The starting design was an 86-residue helical minibinder, set against ribosome-binding factor A from Eubacteriales.

The target sequence: MPYRPKRLAEAIKKEVFDILKNDLRDPRIGFITITNVEVSTDLQHAKIFTSIYGSDQEQKKTMEILQKAQGYIRGEIGRRIRVRYTPEVTFKLDKSIAQGSKIISLIEKVINEEGN

The starting binder: HSSEEAKRELKELTLEMIFHIMNAADEDELRRVVRRYRRKLERALRRYPKYRRYLRKALDFLDAIEEGMSPKEALIAFLRALANHQ

Predicted starting complex, target first:
């Protein structure tokens, strides 16, 4: 059965998280969240939006690792999801969520204020 | 001493909660993670009542997800609530 872009995006999100957690398992990849996947209407391209928790340097390093692994991840998607053509994958930072360093700082600030 | 331990524990719990919520593989896992962290937050509330306003905001995050808000939307709402704390 052919996928619609939304259904394929949901499948890709699930499989990419599993690939990152269980197959790739690069220790340099810190706290990472896949927040959204967008698949083009022709099903040929998938943008995988991520939020990375950590310092700016850790975020940059993790993005570099993900970008270098895009071909490997695409190959794994093709083995796991039944589609006629496996979309090209591109990792992007999710700008709609605060940067991970700001999330950590905000949590610390509120906890410290409440504790004082 | 114990105040600094509480702060460290609550920070780590919150970050761990966000991590597992955002990375749940499907709705069944998401429900299990929500239940697990609700119990942890409720336990923390009993142990550290001084932090009840903070912990209420964290529980509201889980409530929003149980009411059908997506994890991403719930996280944004949680962060907004923290930014407006006090």
């Amino acid at each position: 059965m052919p996928y619609r872009p939304k259904r394929l995006a949901e499948a890709i999100k699930k499989e990419v998280f599993d690939i990152l957690k269980n197959d790739l398992r690069d220790p340099r990849i810190g706290f990472i969240t896949i927040t959204n996947v967008e698949v083009s209407t022709d099903l040929q391209h998938a943008k995988i939006f991520t939020s990375i928790y950590g310092s700016d340097q850790e975020q940059k390093k993790t993005m570099e690792i993900l970008q270098k692994a895009q071909g490997y991840i695409r190959g794994e998607i093709g083995r796991r999801i039944r589609v006629r053509y496996t979309p090209e994958v591109t990792f992007k930072l999710d700008k709609s969520i605060a940067q991970g360093s700001k999330i950590i700082s905000l949590i610390e600030k509120v906890i410290n204020e409440e504790g004082n | 001493h114990s105040s600094e331990e509480a702060k460290r524990e609550l920070k780590e719990l919150t970050l761990e909660m966000i991590f597992h919520i955002m990375n749940a593989a499907d709705e069944d896992e998401l429900r299990r993670v929500v239940r697990r962290y609700r119990r942890k937050l409720e336990r923390a509330l009993r142990r550290y009542p001084k932090y009840r306003r903070y912990l209420r905001k964290a529980l509201d995050f889980l409530d929003a997800i149980e009411e059908g808000m997506s994890p991403k939307e719930a996280l944004i709402a949680f962060l907004r609530a923290l930014a407006n704390h006090q």

The binder's first helix ran from the target's C-terminal helix, where it touched I104, I107 and I111, across to the target's F31, T33 and F17. The binder's Y51 and Y54 gathered around the end of that target helix, while its fourth helix lay along the target's I97, I103, L106 and V110. Every structure here, and every change in binding, came from prediction rather than experiment. Mutations always refer to the binder.

The first step combined L75M, L82W and H85M, and it ranked worse. L75 had rested on the target's I97, L82 on its L106, I107 and V110, and H85 had hydrogen-bonded to its E114. Tryptophan may have been too bulky, and methionine could not replace the histidine's bond, but the variant had no reliable placement from which to judge. The starting design stayed.

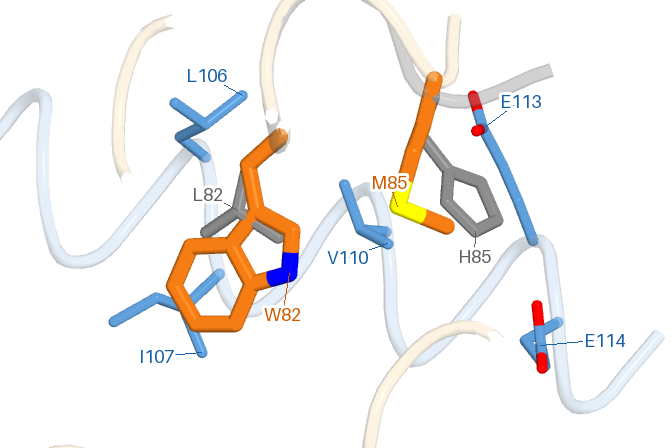
L82W and H85M overlaid on the earlier pose near the target's L106, I107, V110 and E114, with old side chains gray, new ones orange and target residues blue. The close-ups each come from a single predicted structure, whose polar contacts are dashed; the text counts only contacts that most of the models share.

Next came L15I, I76A and N84S, with no clear predicted change. Isoleucine 15 kept the target's I104 and exchanged its I107 for F31 and Y53, so one hydrophobic residue apparently stood in for another. Positions 76 and 84 had little contact before or after. None of the three was kept.

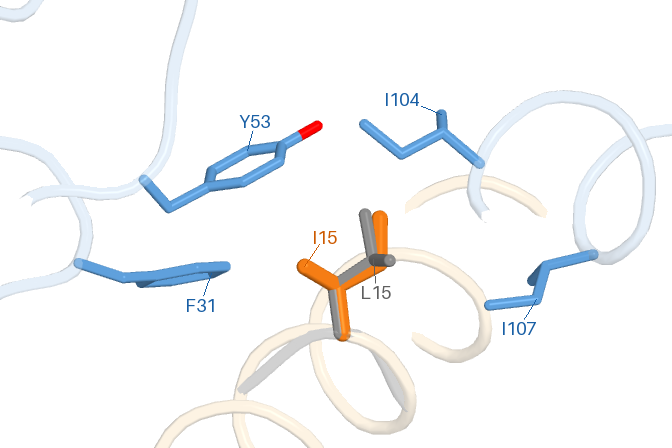
L15I beside the target's F31, Y53, I104 and I107, with the old binder superimposed on the new pose.

D26E, alone, also ranked about the same. This loop aspartate had only grazed the target's K14, and the longer glutamate found no lasting partner, so it was dropped.

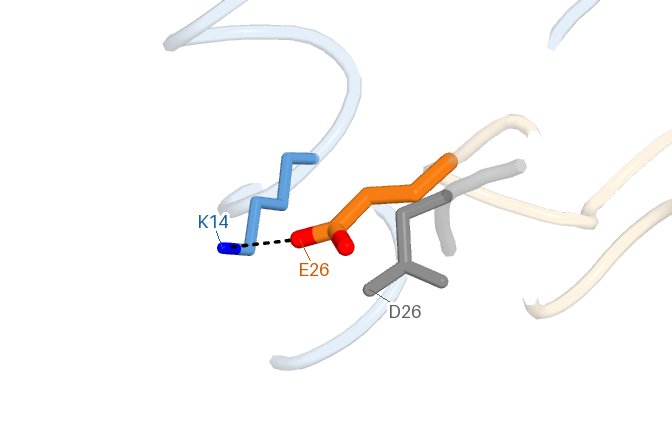
D26E and the target's K14.

L10I with Y54Q was disfavored by the calculation. The binder's L10 had hardly reached the target, but Y54 had covered the target's V110 and I111. Losing that ring was the likelier cause, since glutamine offers much less nonpolar surface, although the variant's position was too uncertain to check.

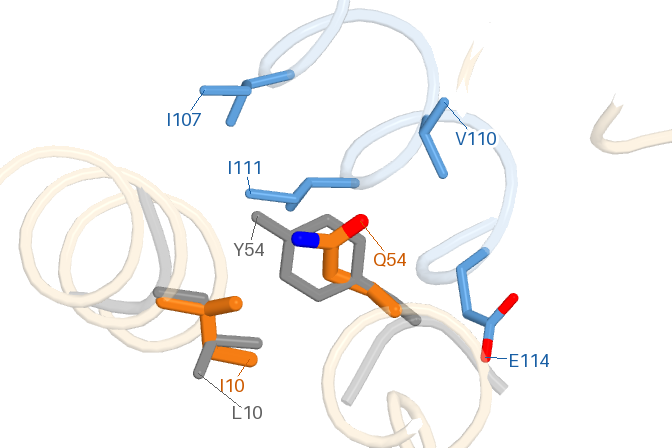
Y54Q and L10I placed on the earlier pose, near the target's I107, V110, I111 and E114.

F19E with I76N brought a large predicted gain. In the first helix, F19 had touched only the target's F31. Glutamate kept that contact, reached the target's F17, formed a salt bridge with its K21 and hydrogen-bonded to its I32 backbone. The binder's H20 also settled against F17. A side chain with a nonpolar stem and a polar tip seemed well suited to aromatic rings bordered by a lysine. N76 made no consistent contact here, and the binder's K72 lost its partners. The contacts pointed to position 19, but the mutations were not separated, and both entered the best design so far.

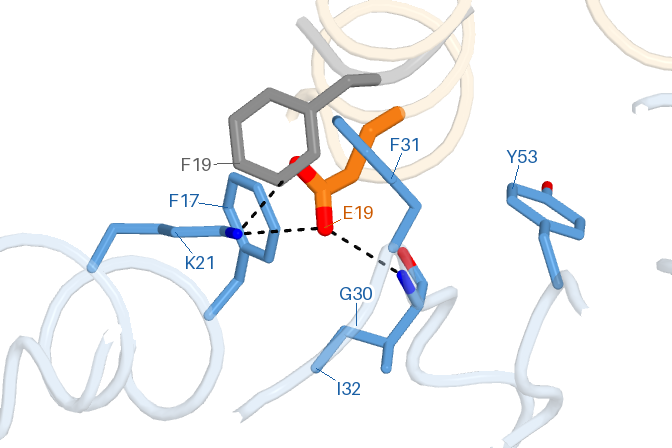
F19E among the target's F17, K21, F31 and I32.

On that background, Y51L, Y54N and H85S weakened the modelled interaction. Both tyrosines had lain against the target's I111, and neither replacement did, while serine 85 nearly lost the target's V110. N54 added hydrogen bonds to the target's V110 backbone and E114, but these apparently could not make up for the lost packing. The tyrosines and histidine stayed.

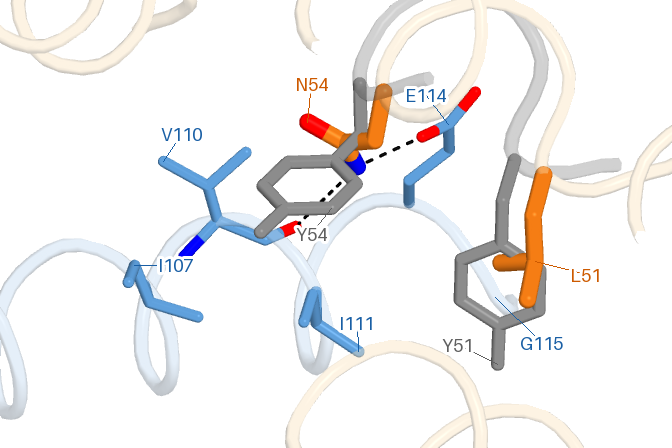
Y54N and Y51L near the target's V110, I111, E114 and G115.

Then came N23S, which was predicted to bind far better. Asparagine had touched the target's F17 and T33 and hydrogen-bonded to the backbone of its I32 and I34. Serine kept just F17 and the I34 bond. Why would less contact help? Around it, the binder's I18 now reached the target's F31 and I103, and the backbone of A24 bonded to the target's K13. The smaller side chain plausibly let the helix sit more snugly while still pairing with the strand. This mutation earned the credit alone and joined the best design so far.

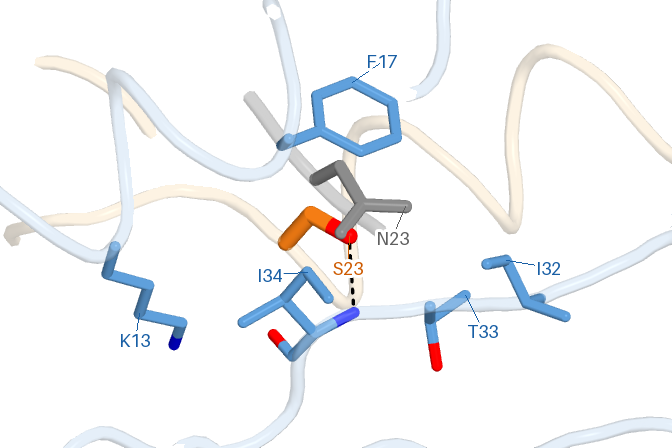
N23S with the target's K13, F17, I32, T33 and I34.

E19K with L82S produced a large predicted loss. Lysine 19 still lay on the target's F17 and F31, but it put a positive charge near the target's K21, and the salt bridge vanished. Serine 82 kept only the target's L106, giving up I107 and V110. Either could have done the damage, and both were discarded.

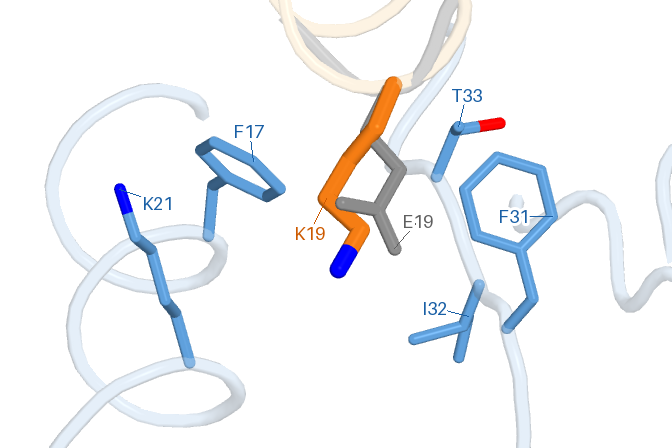
E19K beside the target's F17, K21, F31 and T33.

The combination of K7R, L15S and R52L ranked worse. Arginine 7 added a hydrogen bond to the target's N116, and position 52 stayed at the fringe. Serine 15, however, lost the target's I104 and I107. Given that isoleucine had been tolerated there, the missing hydrophobic bulk was the most plausible explanation.

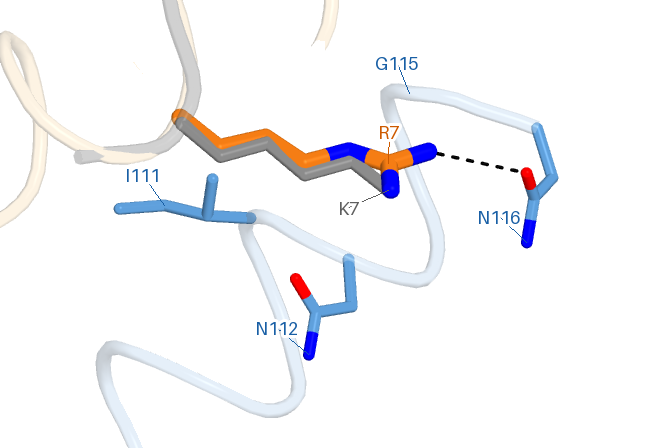
K7R near the target's I111, N112, G115 and N116.

S23A with L79N was also predicted to bind worse. Alanine had no hydroxyl to offer the target's I34 backbone, although its own backbone bonded to the target's T33. Asparagine 79 lost the target's Q99 and put a polar amide against its I103. The binder's I18 also slipped off F31 and I103. The cost could have come from either position.

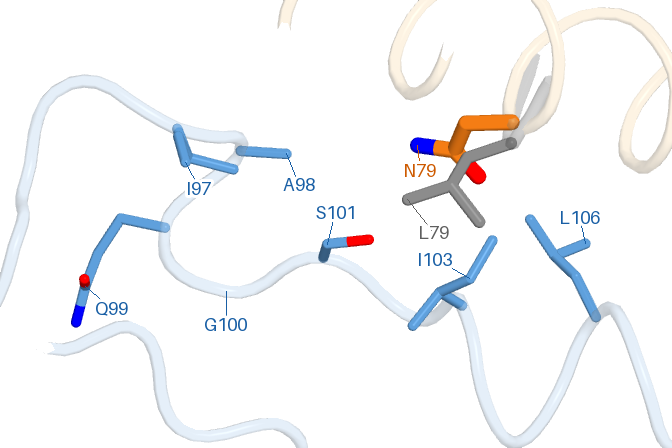
L79N with the target's A98, Q99, I103 and L106.

K7A, K50R and L79V left the ranking about level. Valine 79 kept the target's Q99 and I103, suggesting that a smaller side chain would serve if it stayed nonpolar. Arginine 50 held the target's G115 as lysine had, and alanine 7 largely let go of its I111 at no evident cost. The set was not adopted.

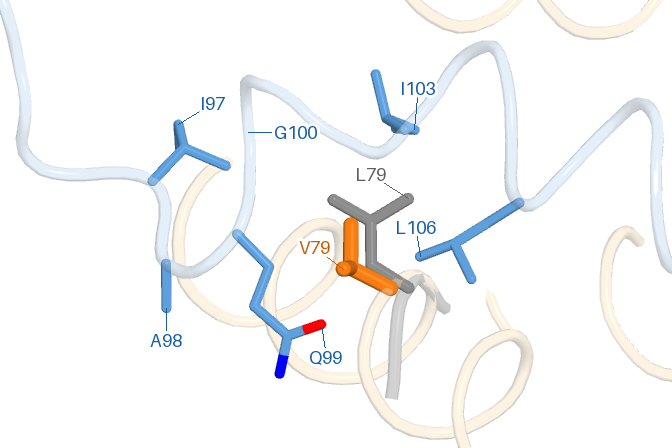
L79V with the target's Q99, I103 and L106.

E19Q, by itself, was neither favored nor disfavored. Glutamine kept the packing on the target's F17 and F31, replaced the K21 salt bridge with a hydrogen bond, and reached the target's T33 and I32 backbone. So a negative charge did not appear essential here, as long as the polar tip could still pair with the lysine. Glutamate stayed.

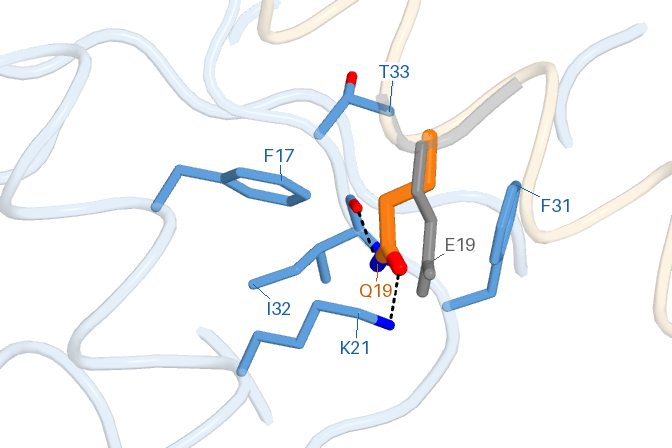
E19Q among the target's F17, K21, F31, I32 and T33.

K11R likewise made no clear difference to predicted binding. Arginine reproduced the lysine's packing on the target's I107 and E108, including the salt bridge to E108, and was not retained.

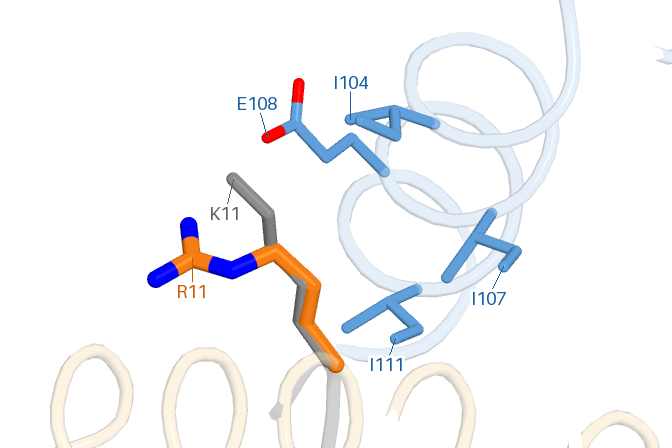
K11R near the target's I104, I107, E108 and I111.

With E16D, M22V and D26N, the modelled interaction got stronger. E16 had lacked a stable partner, whereas aspartate formed another salt bridge with the target's K21. Methionine 22 had touched the target's T33, and the branched valine covered both T33 and T35. Asparagine 26 removed a negative charge that had sat close to the target's E10. Each made chemical sense, but their shares could not be told apart. All three went into the best design so far.

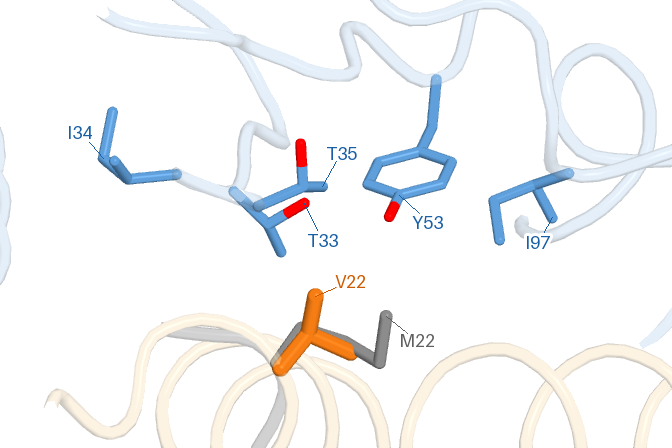
M22V beside the target's T33, I34 and T35.

S23Y with H85R ranked far worse, and was rejected. Serine had fitted between the target's F17 and its I34 backbone, and histidine had touched the target's V110 and bonded to its E114. A tyrosine probably could not fit where even asparagine had seemed too large, but no dependable arrangement emerged, and the arginine may have contributed.

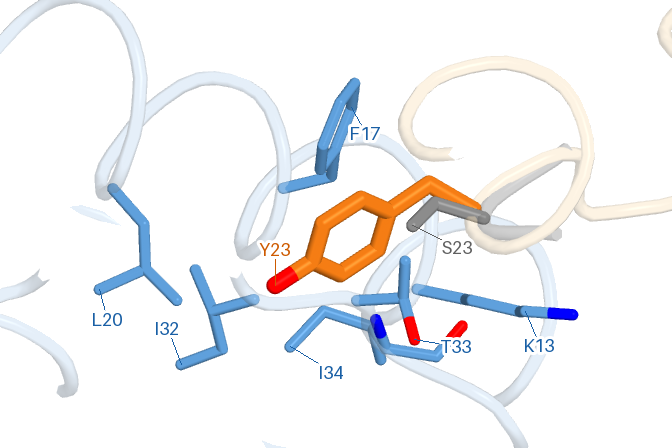
S23Y set on the earlier pose, among the target's K13, F17, I32, T33 and I34.

K7D with K11Y gave essentially no predicted change. Aspartate 7 stayed on the target's I111 and hydrogen-bonded to its N112. Tyrosine 11 gave up the salt bridge to the target's E108 but extended onto its I104. Neither lysine seemed indispensable, though with no gain, both remained.

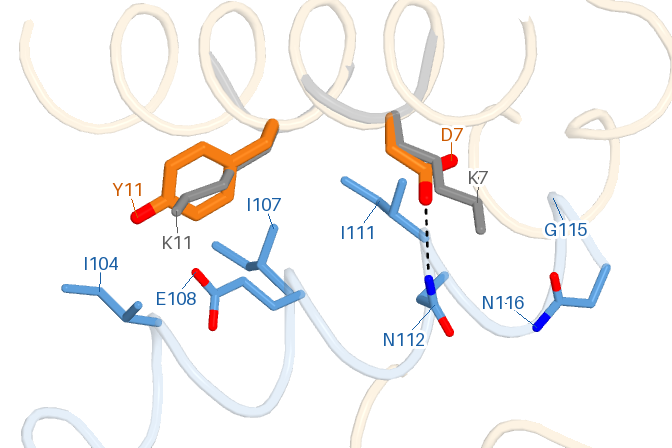
K11Y and K7D along the target's I104, I107, E108, I111 and N112.

E19F with S23N, which restored two starting residues, was strongly disfavored. Phenylalanine lost the target's F17, K21 and F31 and only brushed its I32, while asparagine lacked the serine's bond to the target's I34. The binder's L15 and I18 left F31, and D16 lost its salt bridge. The two positions together seemed to govern how this part of the helix sat, and the reversal was not kept.

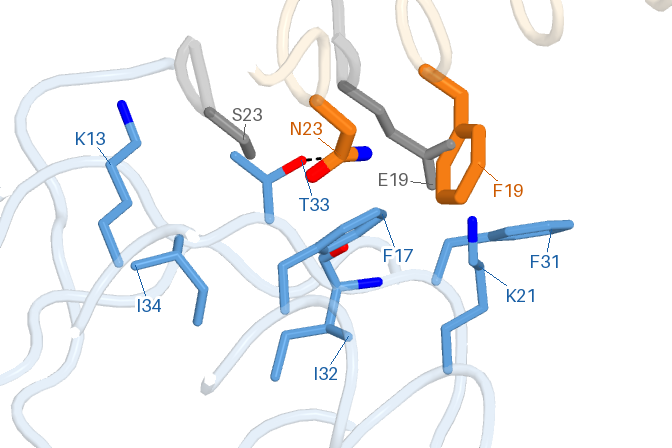
E19F and S23N near the target's F17, K21, F31, I32, T33 and I34.

The best design overall therefore carried E16D, F19E, M22V, N23S, D26N and I76N. It ranked far better than the start, with a confidently modelled interface in which the binder's N76 also bonded to the target's A98 backbone.

The final sequence: HSSEEAKRELKELTLDMIEHIVSAANEDELRRVVRRYRRKLERALRRYPKYRRYLRKALDFLDAIEEGMSPKEALNAFLRALANHQ

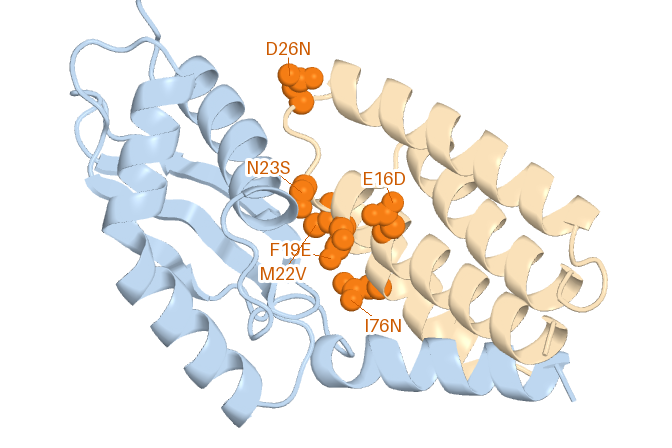
The final complex, with the target pale blue, the binder pale orange and the side chains that differ from the start as orange spheres.

So what did this target want? Around its F17, K21 and F31, the predictions favored glutamate or glutamine at binder position 19, and a small serine at 23 to meet the target's I34 backbone. They also favored, as a group, aspartate at 16, valine at 22 and a neutral residue at 26.

Along the target's C-terminal helix, the predictions favored hydrophobic cover: leucine or isoleucine at binder position 15, leucine or valine at 79, leucine at 82, and tyrosines at 51 and 54. Histidine 85 was never replaced without a predicted loss, while positions 7 and 11 accepted varied chemistry.

The choices to avoid, mostly inferred from combined mutations, were lysine or phenylalanine at 19, anything bulkier than serine at 23, tryptophan at 82, and small polar residues in place of that hydrophobic cover.